The target is a histidine phosphatase family protein from Butyrivibrio.

Target sequence: MKVVIIRHGVVDYKMNLRCNSEEFDQDVKKYDEAPILTMEYNVPAGDYKSYYVSSLSRTLATARDIFGDKEYISTELLDEVPLSSSIKTNKRLPLAFWKISSRLQWLFNSKRPKEGKKDTVIRANKFIDDIIVKNEDCAVVSHGFFMITLFSEMKKRGFMIQGKAAGYENGEYVICEK

Starting minibinder sequence: MADYTIDEAEDDLKYAEEELKYYERKLERYREEGGDEDDIYTIEIIIYLLEEMIAFVKSALKKLRAQ

Predicted complex (target, then binder):
């Protein structure tokens, strides 16, 4: 079976380079609500039987730009790993601090973030189970950070990953075959 | 930003880009030699975080140079 996995397009929102915890969390919410920019996609024209998107609007918007009117299967299993402030503070800190510290909390399964690495592995495997059972060629639009875990788990499940496994730009795709 | 100079940002960018190249080469070696998948996964996460730091520093430099 062939699975084409696409990172969503560029979001039309710029987060503040310095922010406190509340401002960071507000920027994340605005980013999640923002539209995507127009861009060109080089995704192969395939005869896909199923089209999957996450529950976040940027993935559906990207999928419609690439494939047009299809019946999209929306699932939270494909959502980006949630990004939220690592600490409560009124001190304005660099955006990199917030992004990196949030991902470190995720990596060590801290209780503060809504989702830790173990949770991400579980939902990635649930999605992989679903597509293996369906056993159809499919297209998937998902998110850059989540895709690292998804590809790692797909490799363990016997998929061959064609292309770079890290560093995908917005709108780039990877072909996964089992 | 008032506490962050062009010289500091350029130094940070240099170090982050050198670290990125180191881990990219390490990743390539692990993939070629059939390294443990959990190690590969960890390196891929490190690369993603370095790329986030580089993107931040580049944005900061752009603003600093436009003053």
């Amino acid at each position: 079976m062939k699975v084409v996995i696409i990172r969503h397009g560029v979001v039309d929102y710029k987060m503040n380079l310095r922010c406190n915890s509340e401002e960071f969390d507000q920027d994340v919410k605005k980013y999640d609500e923002a539209p995507i920019l127009t861009m060109e996609y080089n995704v192969p024209a395939g005869d896909y039987k199923s089209y999957y998107v996450s529950s976040l609007s940027r993935t559906l918007a990207t999928a419609r730009d690439i494939f047009g009117d299809k019946e999209y299967i929306s699932t939270e299993l494909l959502d980006e790993v949630p990004l939220s402030s690592s600490i409560k503070t009124n001190k304005r800190l660099p955006l990199a601090f917030w992004k990196i510290s949030s991902r470190l909390q995720w990596l060590f399964n801290s209780k503060r973030p809504k989702e830790g690495k173990k949770d991400t592995v579980i939902r990635a495997n649930k999605f992989i189970d679903d597509i293996i059972v369906k056993n159809e060629d499919c297209a998937v639009v998902s998110h850059g950070f989540f895709m690292i875990t998804l590809f790692s788990e797909m490799k363990k499940r016997g998929f061959m990953i064609q292309g770079k496994a890290a560093g995908y730009e917005n709108g780039e795709y990877v072909i996964c075959e089992k | 930003m008032a506490d962050y100079t062009i010289d500091e940002a350029e130094d940070d960018l240099k170090y982050a880009e050198e670290e990125l190249k180191y881990y990219e080469r390490k990743l390539e070696r692990y993939r070629e030699e059939g390294g443990d998948e959990d190690d590969i996964y960890t390196i891929e996460i490190i690369i993603y975080l370095l790329e986030e730091m580089i993107a931040f520093v580049k944005s900061a430099l752009k603003k600093l140079r436009a003053q």

Every structure and outcome here is computed, and none is measured in an assay.

How does I45M + Y48Q, in the binder's second helix, compare with the starting design?

Prediction: The mutant binds far worse. Originally, Ile45 rests against the target's Trp106 and Tyr48 against its Phe145 and Ile148. Flexible methionine and polar glutamine may suit these hydrophobic surfaces less well, but the mutant has no reliable pose to examine. The starting design remains the incumbent, the best so far.

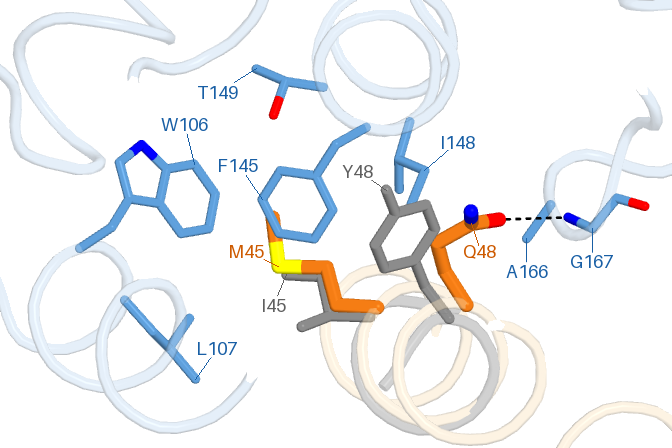
I45M + Y48Q near the target's Trp106, Phe145 and Ile148, with old side chains gray, new ones orange and target residues blue. These views use one predicted model apiece and draw its polar contacts as dashes; the text counts only contacts that most of the models share.

What about E37S + E44T, in the same helix?

Prediction: Binding is worse, and the incumbent stays. Both glutamates form salt bridges with the target's Lys155, and Glu37 also hydrogen-bonds to its Ser152. Short, neutral side chains cannot make those bridges, a possible cause, though the mutant's placement is uncertain.

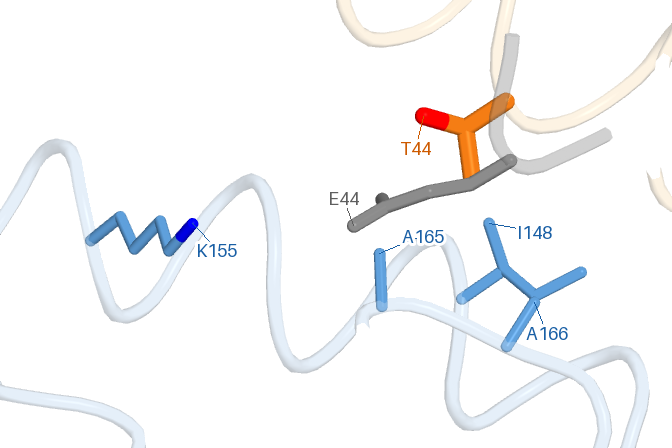
E44T beside the target's Lys155, Ala165 and Ala166.

How does Y48F + M53L fare?

Prediction: It binds better and becomes the incumbent. Phe48 keeps tyrosine's contacts with the target's Phe145 and Ile148, so the hydroxyl seems dispensable on this nonpolar patch. Leu53 only grazes the target's Ala96 and Ile100, which methionine lay against. Neither swap can be credited alone.

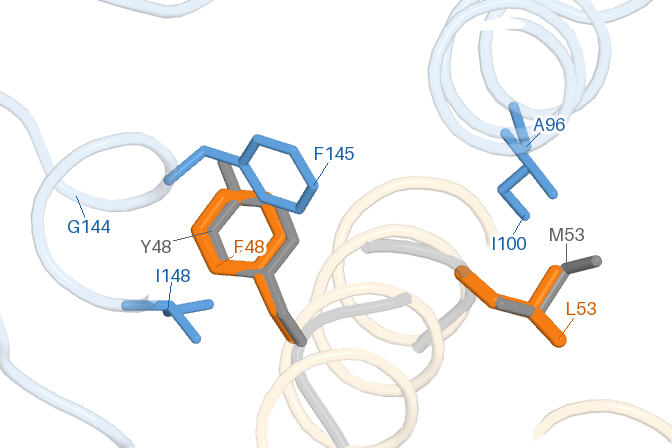
Y48F + M53L with the target's Ala96, Ile100, Phe145 and Ile148.

What follows from E44D + F48M + S59Q?

Prediction: This mutant binds far worse, with no dependable pose. It shortens the acid that pairs with the target's Lys155, removes the ring against its Phe145 and enlarges the residue facing its Leu17. Any of these could contribute, and all are dropped.

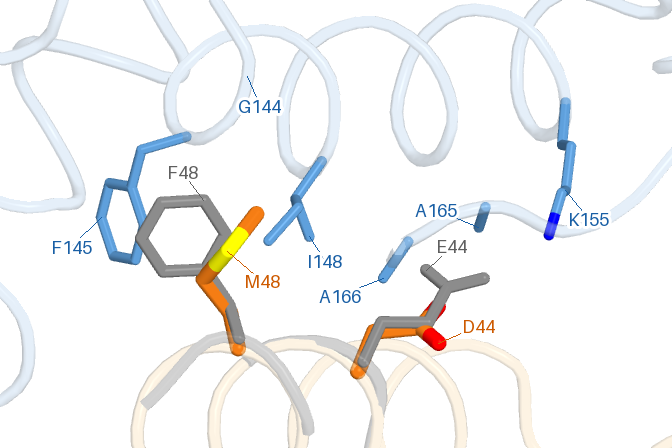
F48M + E44D near the target's Phe145, Ile148 and Lys155.

And R31M + F48N + E51N + A60I, spanning both binder helices?

Prediction: Binding is about the same, so the incumbent holds. Met31 removes a positive charge near the target's Lys155, and Ile60 gains packing on its Leu17, but the binder's Glu44 loses its salt bridge. Asn48 still meets the target's Phe145 and Ile148, and Asn51 still skims its Gly167. Gains may offset losses, and a ring at 48 is apparently not essential.

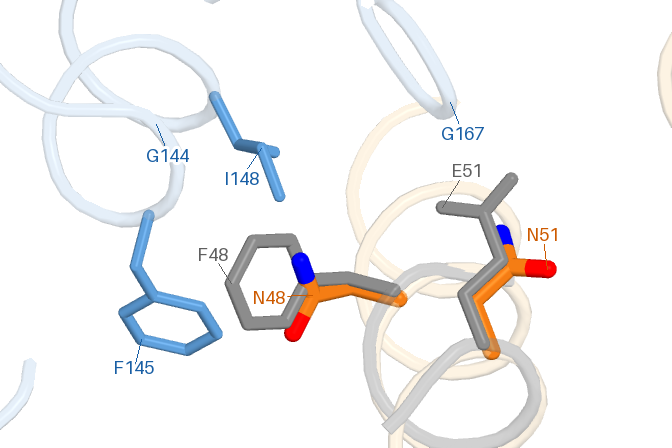
F48N + E51N beside the target's Phe145, Ile148 and Gly167.

Where does R31E + E37Q + A60V land?

Prediction: The mutant binds better and takes over as incumbent. Glu31 makes no lasting contact, but replacing arginine plausibly relieves repulsion from the target's Lys155. Gln37 still lies against that lysine, while giving up the salt bridge and the hydrogen bond to the target's Ser152, so those bonds seem expendable. Val60, like alanine, only brushes the target's Leu17.

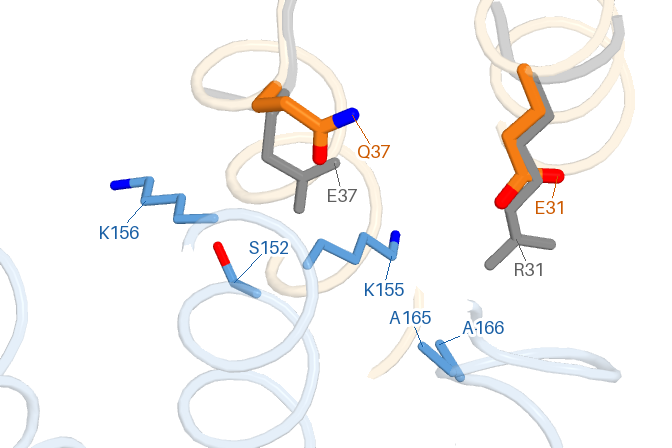
E37Q + R31E near the target's Ser152, Lys155 and Lys156.

What does Y41K + L53R + F56N do?

Prediction: Binding is far worse, no convincing pose emerges, and the swaps are discarded. In the incumbent, Tyr41 nestles among the target's Lys117, Ile148, Thr149 and Ser152, hydrogen-bonding to Thr149. Phe56 covers the target's Leu17, Pro94, Leu95 and Ala96. Losing both rings probably costs much packing, while Arg53 would bring charge toward the target's nonpolar Ala96 and Ile100.

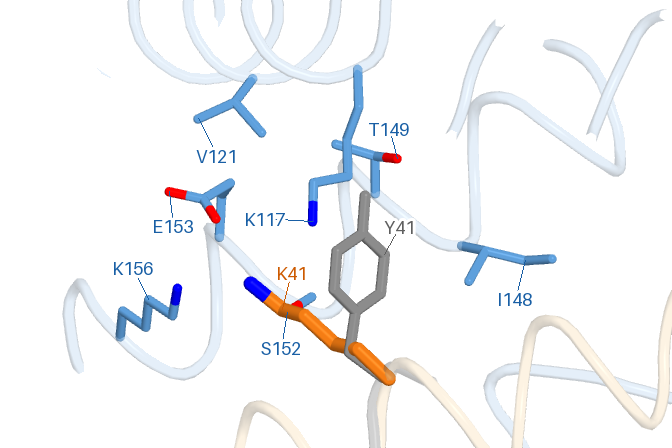
Y41K, laid onto the earlier design's pose, among the target's Lys117, Ile148, Thr149 and Ser152.

How about D3G + S59A, in the binder's opening loop and second helix?

Prediction: The pair binds better, giving a new incumbent. Position 3 has no steady target contact before or after, and Ala59 sits against the target's Leu17 as serine did. Alanine favors helices and suits a nonpolar neighbor, which may help, but the contacts alone do not explain the gain.

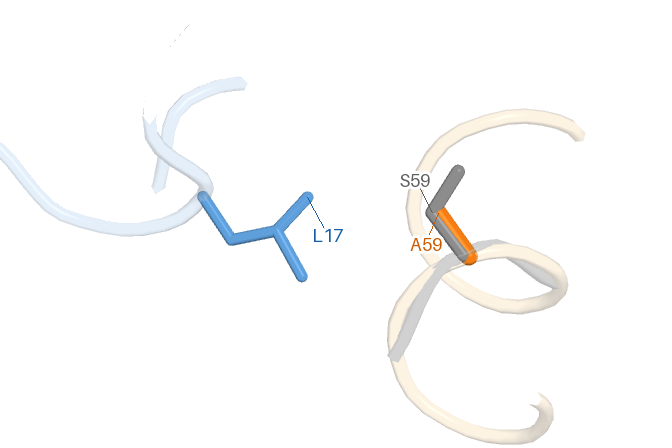
S59A next to the target's Leu17.

What happens with E44I + F48L + E51D?

Prediction: The mutant binds far worse and is set aside without a trustworthy pose. Ile44 cannot form a salt bridge with the target's Lys155, and leucine replaces a ring that now contacts the target's Gly144, Phe145 and Ile148. The combined loss may matter more than shortening Glu51, which hardly reaches the target.

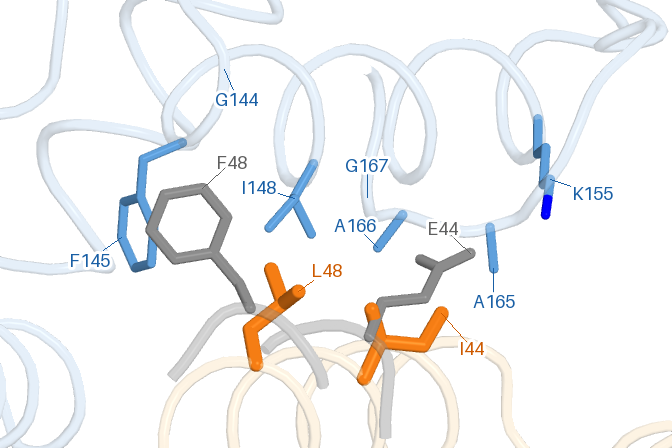
F48L + E44I near the target's Gly144, Phe145, Ile148 and Lys155.

How does L49I + E51R compare?

Prediction: It binds worse, leaving the incumbent in place. Leu49 lies along the target's Arg103, whereas Ile49 meets its Ile100 instead. Arg51 presses more closely on the target's Gly167 than glutamate did. Isoleucine's different branching or the added positive charge could be responsible.

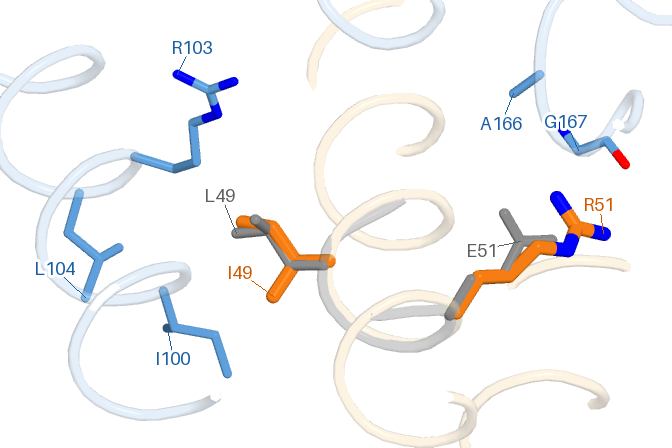
E51R + L49I with the target's Ile100, Arg103 and Gly167.

What comes of Q37K + D38N + A59M?

Prediction: Worse binding results, and the incumbent is kept. Lys37 lies against the target's Lys156, while Asn38 trades aspartate's salt bridge to that lysine for a hydrogen bond. Adding positive charge and removing negative charge probably suits this basic patch poorly. Met59 retains the contact with the target's Leu17.

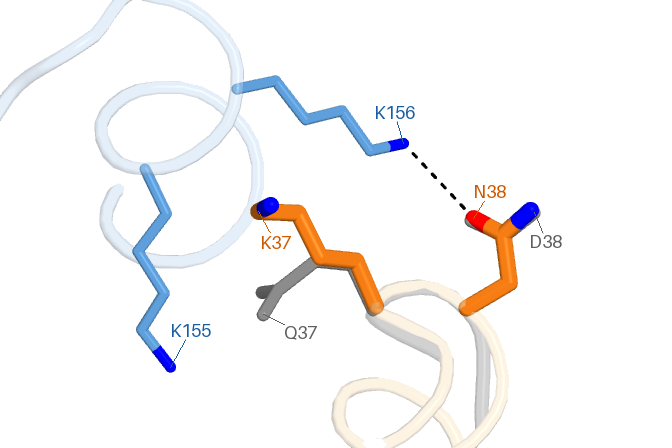
Q37K + D38N beside the target's Lys155 and Lys156.

And Y41D + L49T?

Prediction: This pair binds far worse and is not retained. Its pose is unresolved, but small, charged aspartate is unlikely to fill tyrosine's place by the target's Ile148 and Thr149. Threonine likewise offers less nonpolar surface than leucine to the target's Arg103.

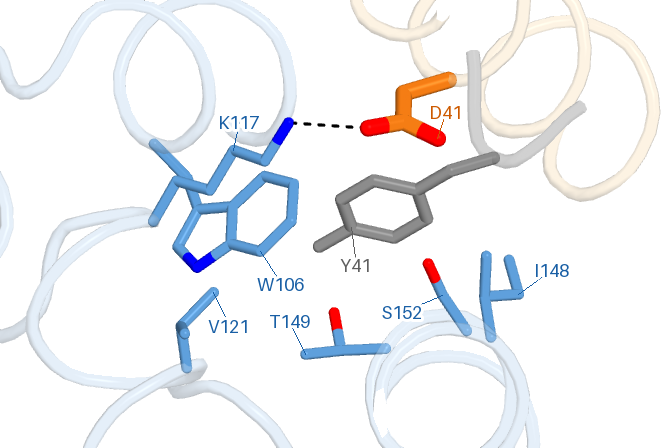
Y41D among the target's Lys117, Ile148, Thr149 and Ser152.

What is the effect of E44S + I45K + F48H + K63R?

Prediction: Binding is far worse, with no credible placement, so the incumbent stands. Lys45 would put a charge where isoleucine meets the target's Trp106 and Phe145, His48 makes the neighboring contact more polar, and Ser44 gives up a salt bridge. These seem likelier causes than the conservative swap at peripheral position 63.

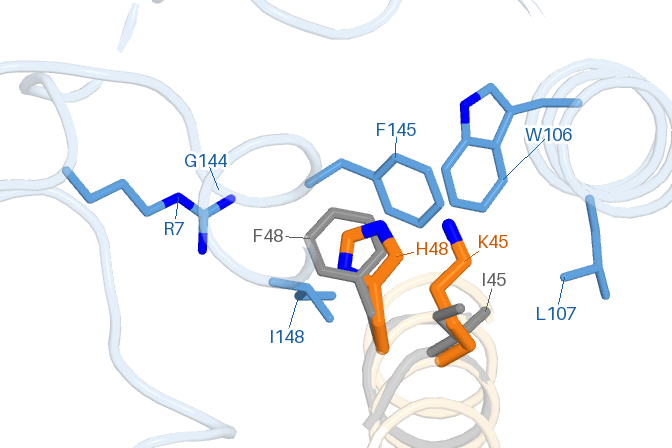
I45K + F48H, laid onto the earlier design's pose, near the target's Trp106, Phe145 and Ile148.

How does Q37N + Y41H + F48H + A59Y turn out?

Prediction: It binds far worse and is dropped, although many contacts survive. His41 keeps tyrosine's partners and hydrogen bond, Asn37 meets the target's Lys156, and the binder's Ile45, Leu49 and Leu53 gain packing. However, His48 loses the target's Gly144, and with Tyr59 against the target's Leu17, the binder's Phe56 loses that leucine. Smaller, more polar rings at 41 and 48 may bury less favorably, but the contacts hardly explain so large a drop.

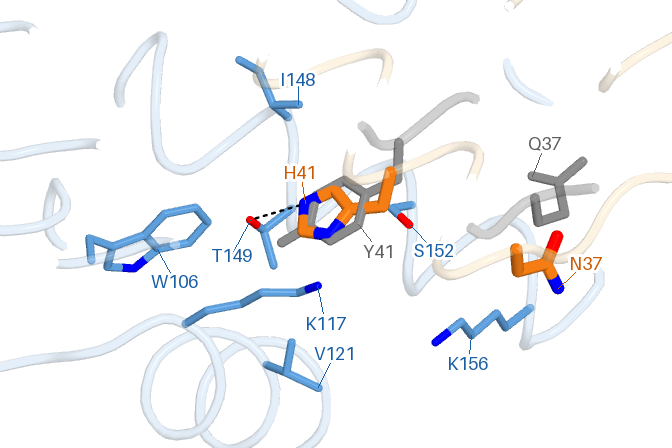
Y41H + Q37N with the target's Lys117, Ile148, Thr149 and Lys156.

What about M1D + A2L + D11A + E51H, mostly near the binder's N-terminus?

Prediction: The mutant binds better and becomes the incumbent. Unlike alanine, Leu2 reaches the target, settling against Leu17 and making a backbone hydrogen bond to Arg18. Asp1 has less contact with that arginine than methionine had. His51 sits closer to the target's Gly167, and position 11 stays out of contact. The added grip on the Leu17 loop is a plausible cause, though no swap is isolated.

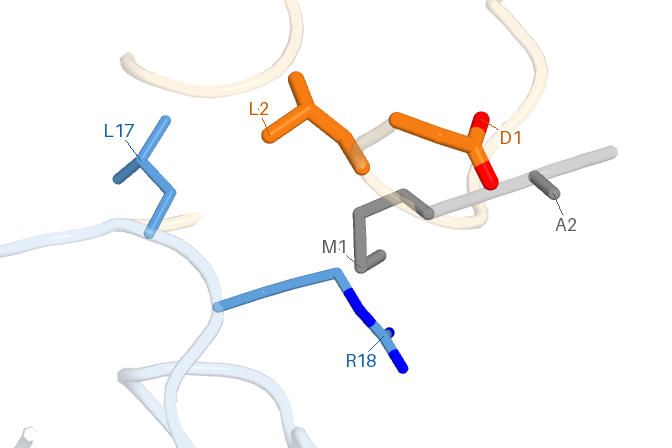
A2L + M1D beside the target's Leu17 and Arg18, with the old binder laid onto the new pose.

How does Y4S + Y41L perform?

Prediction: It binds worse, and the incumbent remains. Position 4 makes no steady target contact either way. Leu41 keeps only the target's Ile148, losing tyrosine's other partners and its hydrogen bond, which suggests hydrophobicity alone is insufficient here. The binder's Leu49 gains the target's Ile100, but Ile45 loses the target's Phe145, and the binder's Lys62 approaches the like-charged target Lys14.

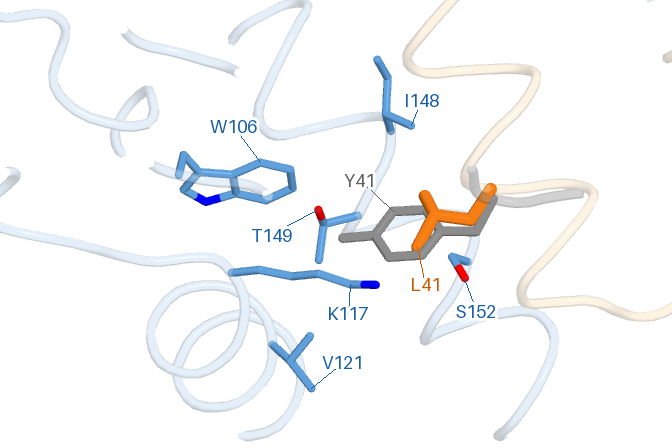
Y41L among the target's Lys117, Ile148, Thr149 and Ser152.

What does E44D + K63E bring?

Prediction: Binding is essentially unchanged, and the incumbent is kept. The shorter Asp44 loses the salt bridge to the target's Lys155 and shifts from its Ala166 to Ala165. Glu63 only grazes the target's Lys14 and Leu17. Either the bridge is modest in value or the charge reversal at 63 compensates.

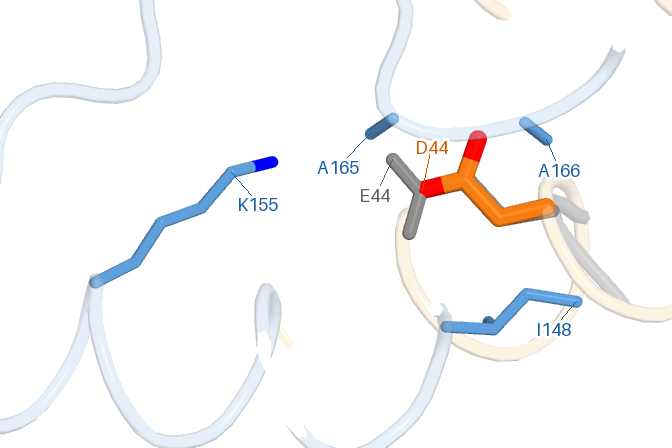
E44D near the target's Lys155, Ala165 and Ala166.

The best design overall carries M1D + A2L + D3G + D11A + R31E + E37Q + Y48F + E51H + M53L + S59A + A60V. It is predicted to bind far better than the start, with a confidently modelled interface.

Final sequence: DLGYTIDEAEADLKYAEEELKYYERKLERYEEEGGDQDDIYTIEIIIFLLHELIAFVKAVLKKLRAQ

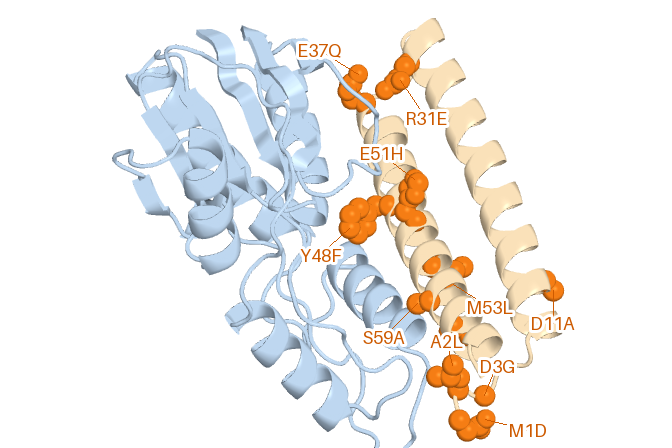
The final complex, with the target pale blue, the binder pale orange and side chains that differ from the start as orange spheres.

For this target, the predictions favor a helix with a largely hydrophobic face. Binder Tyr41 supplies both a ring and a hydrogen bond to the target's Thr149, and every mutant replacing it fares worse, though always with other swaps. Ile45 and Phe48 cover the target's Trp106, Phe145 and Ile148, with asparagine tolerated at 48 in one combination. Leu49 lies along the target's Arg103, while Phe56, a small Ala59 and Leu2 gather around its Leu17.

Around that face, the predictions favor acids opposite the target's lysines: Asp38 for Lys156, Glu52 (never varied) for Lys99 and, less strictly, Glu44 for Lys155. Neutral glutamine serves at 37, and histidine at 51 rests on the target's Gly167. They argue against positive charge at 31 or 37, charged residues at 41 or 45, and stripping several hydrophobic contacts at once.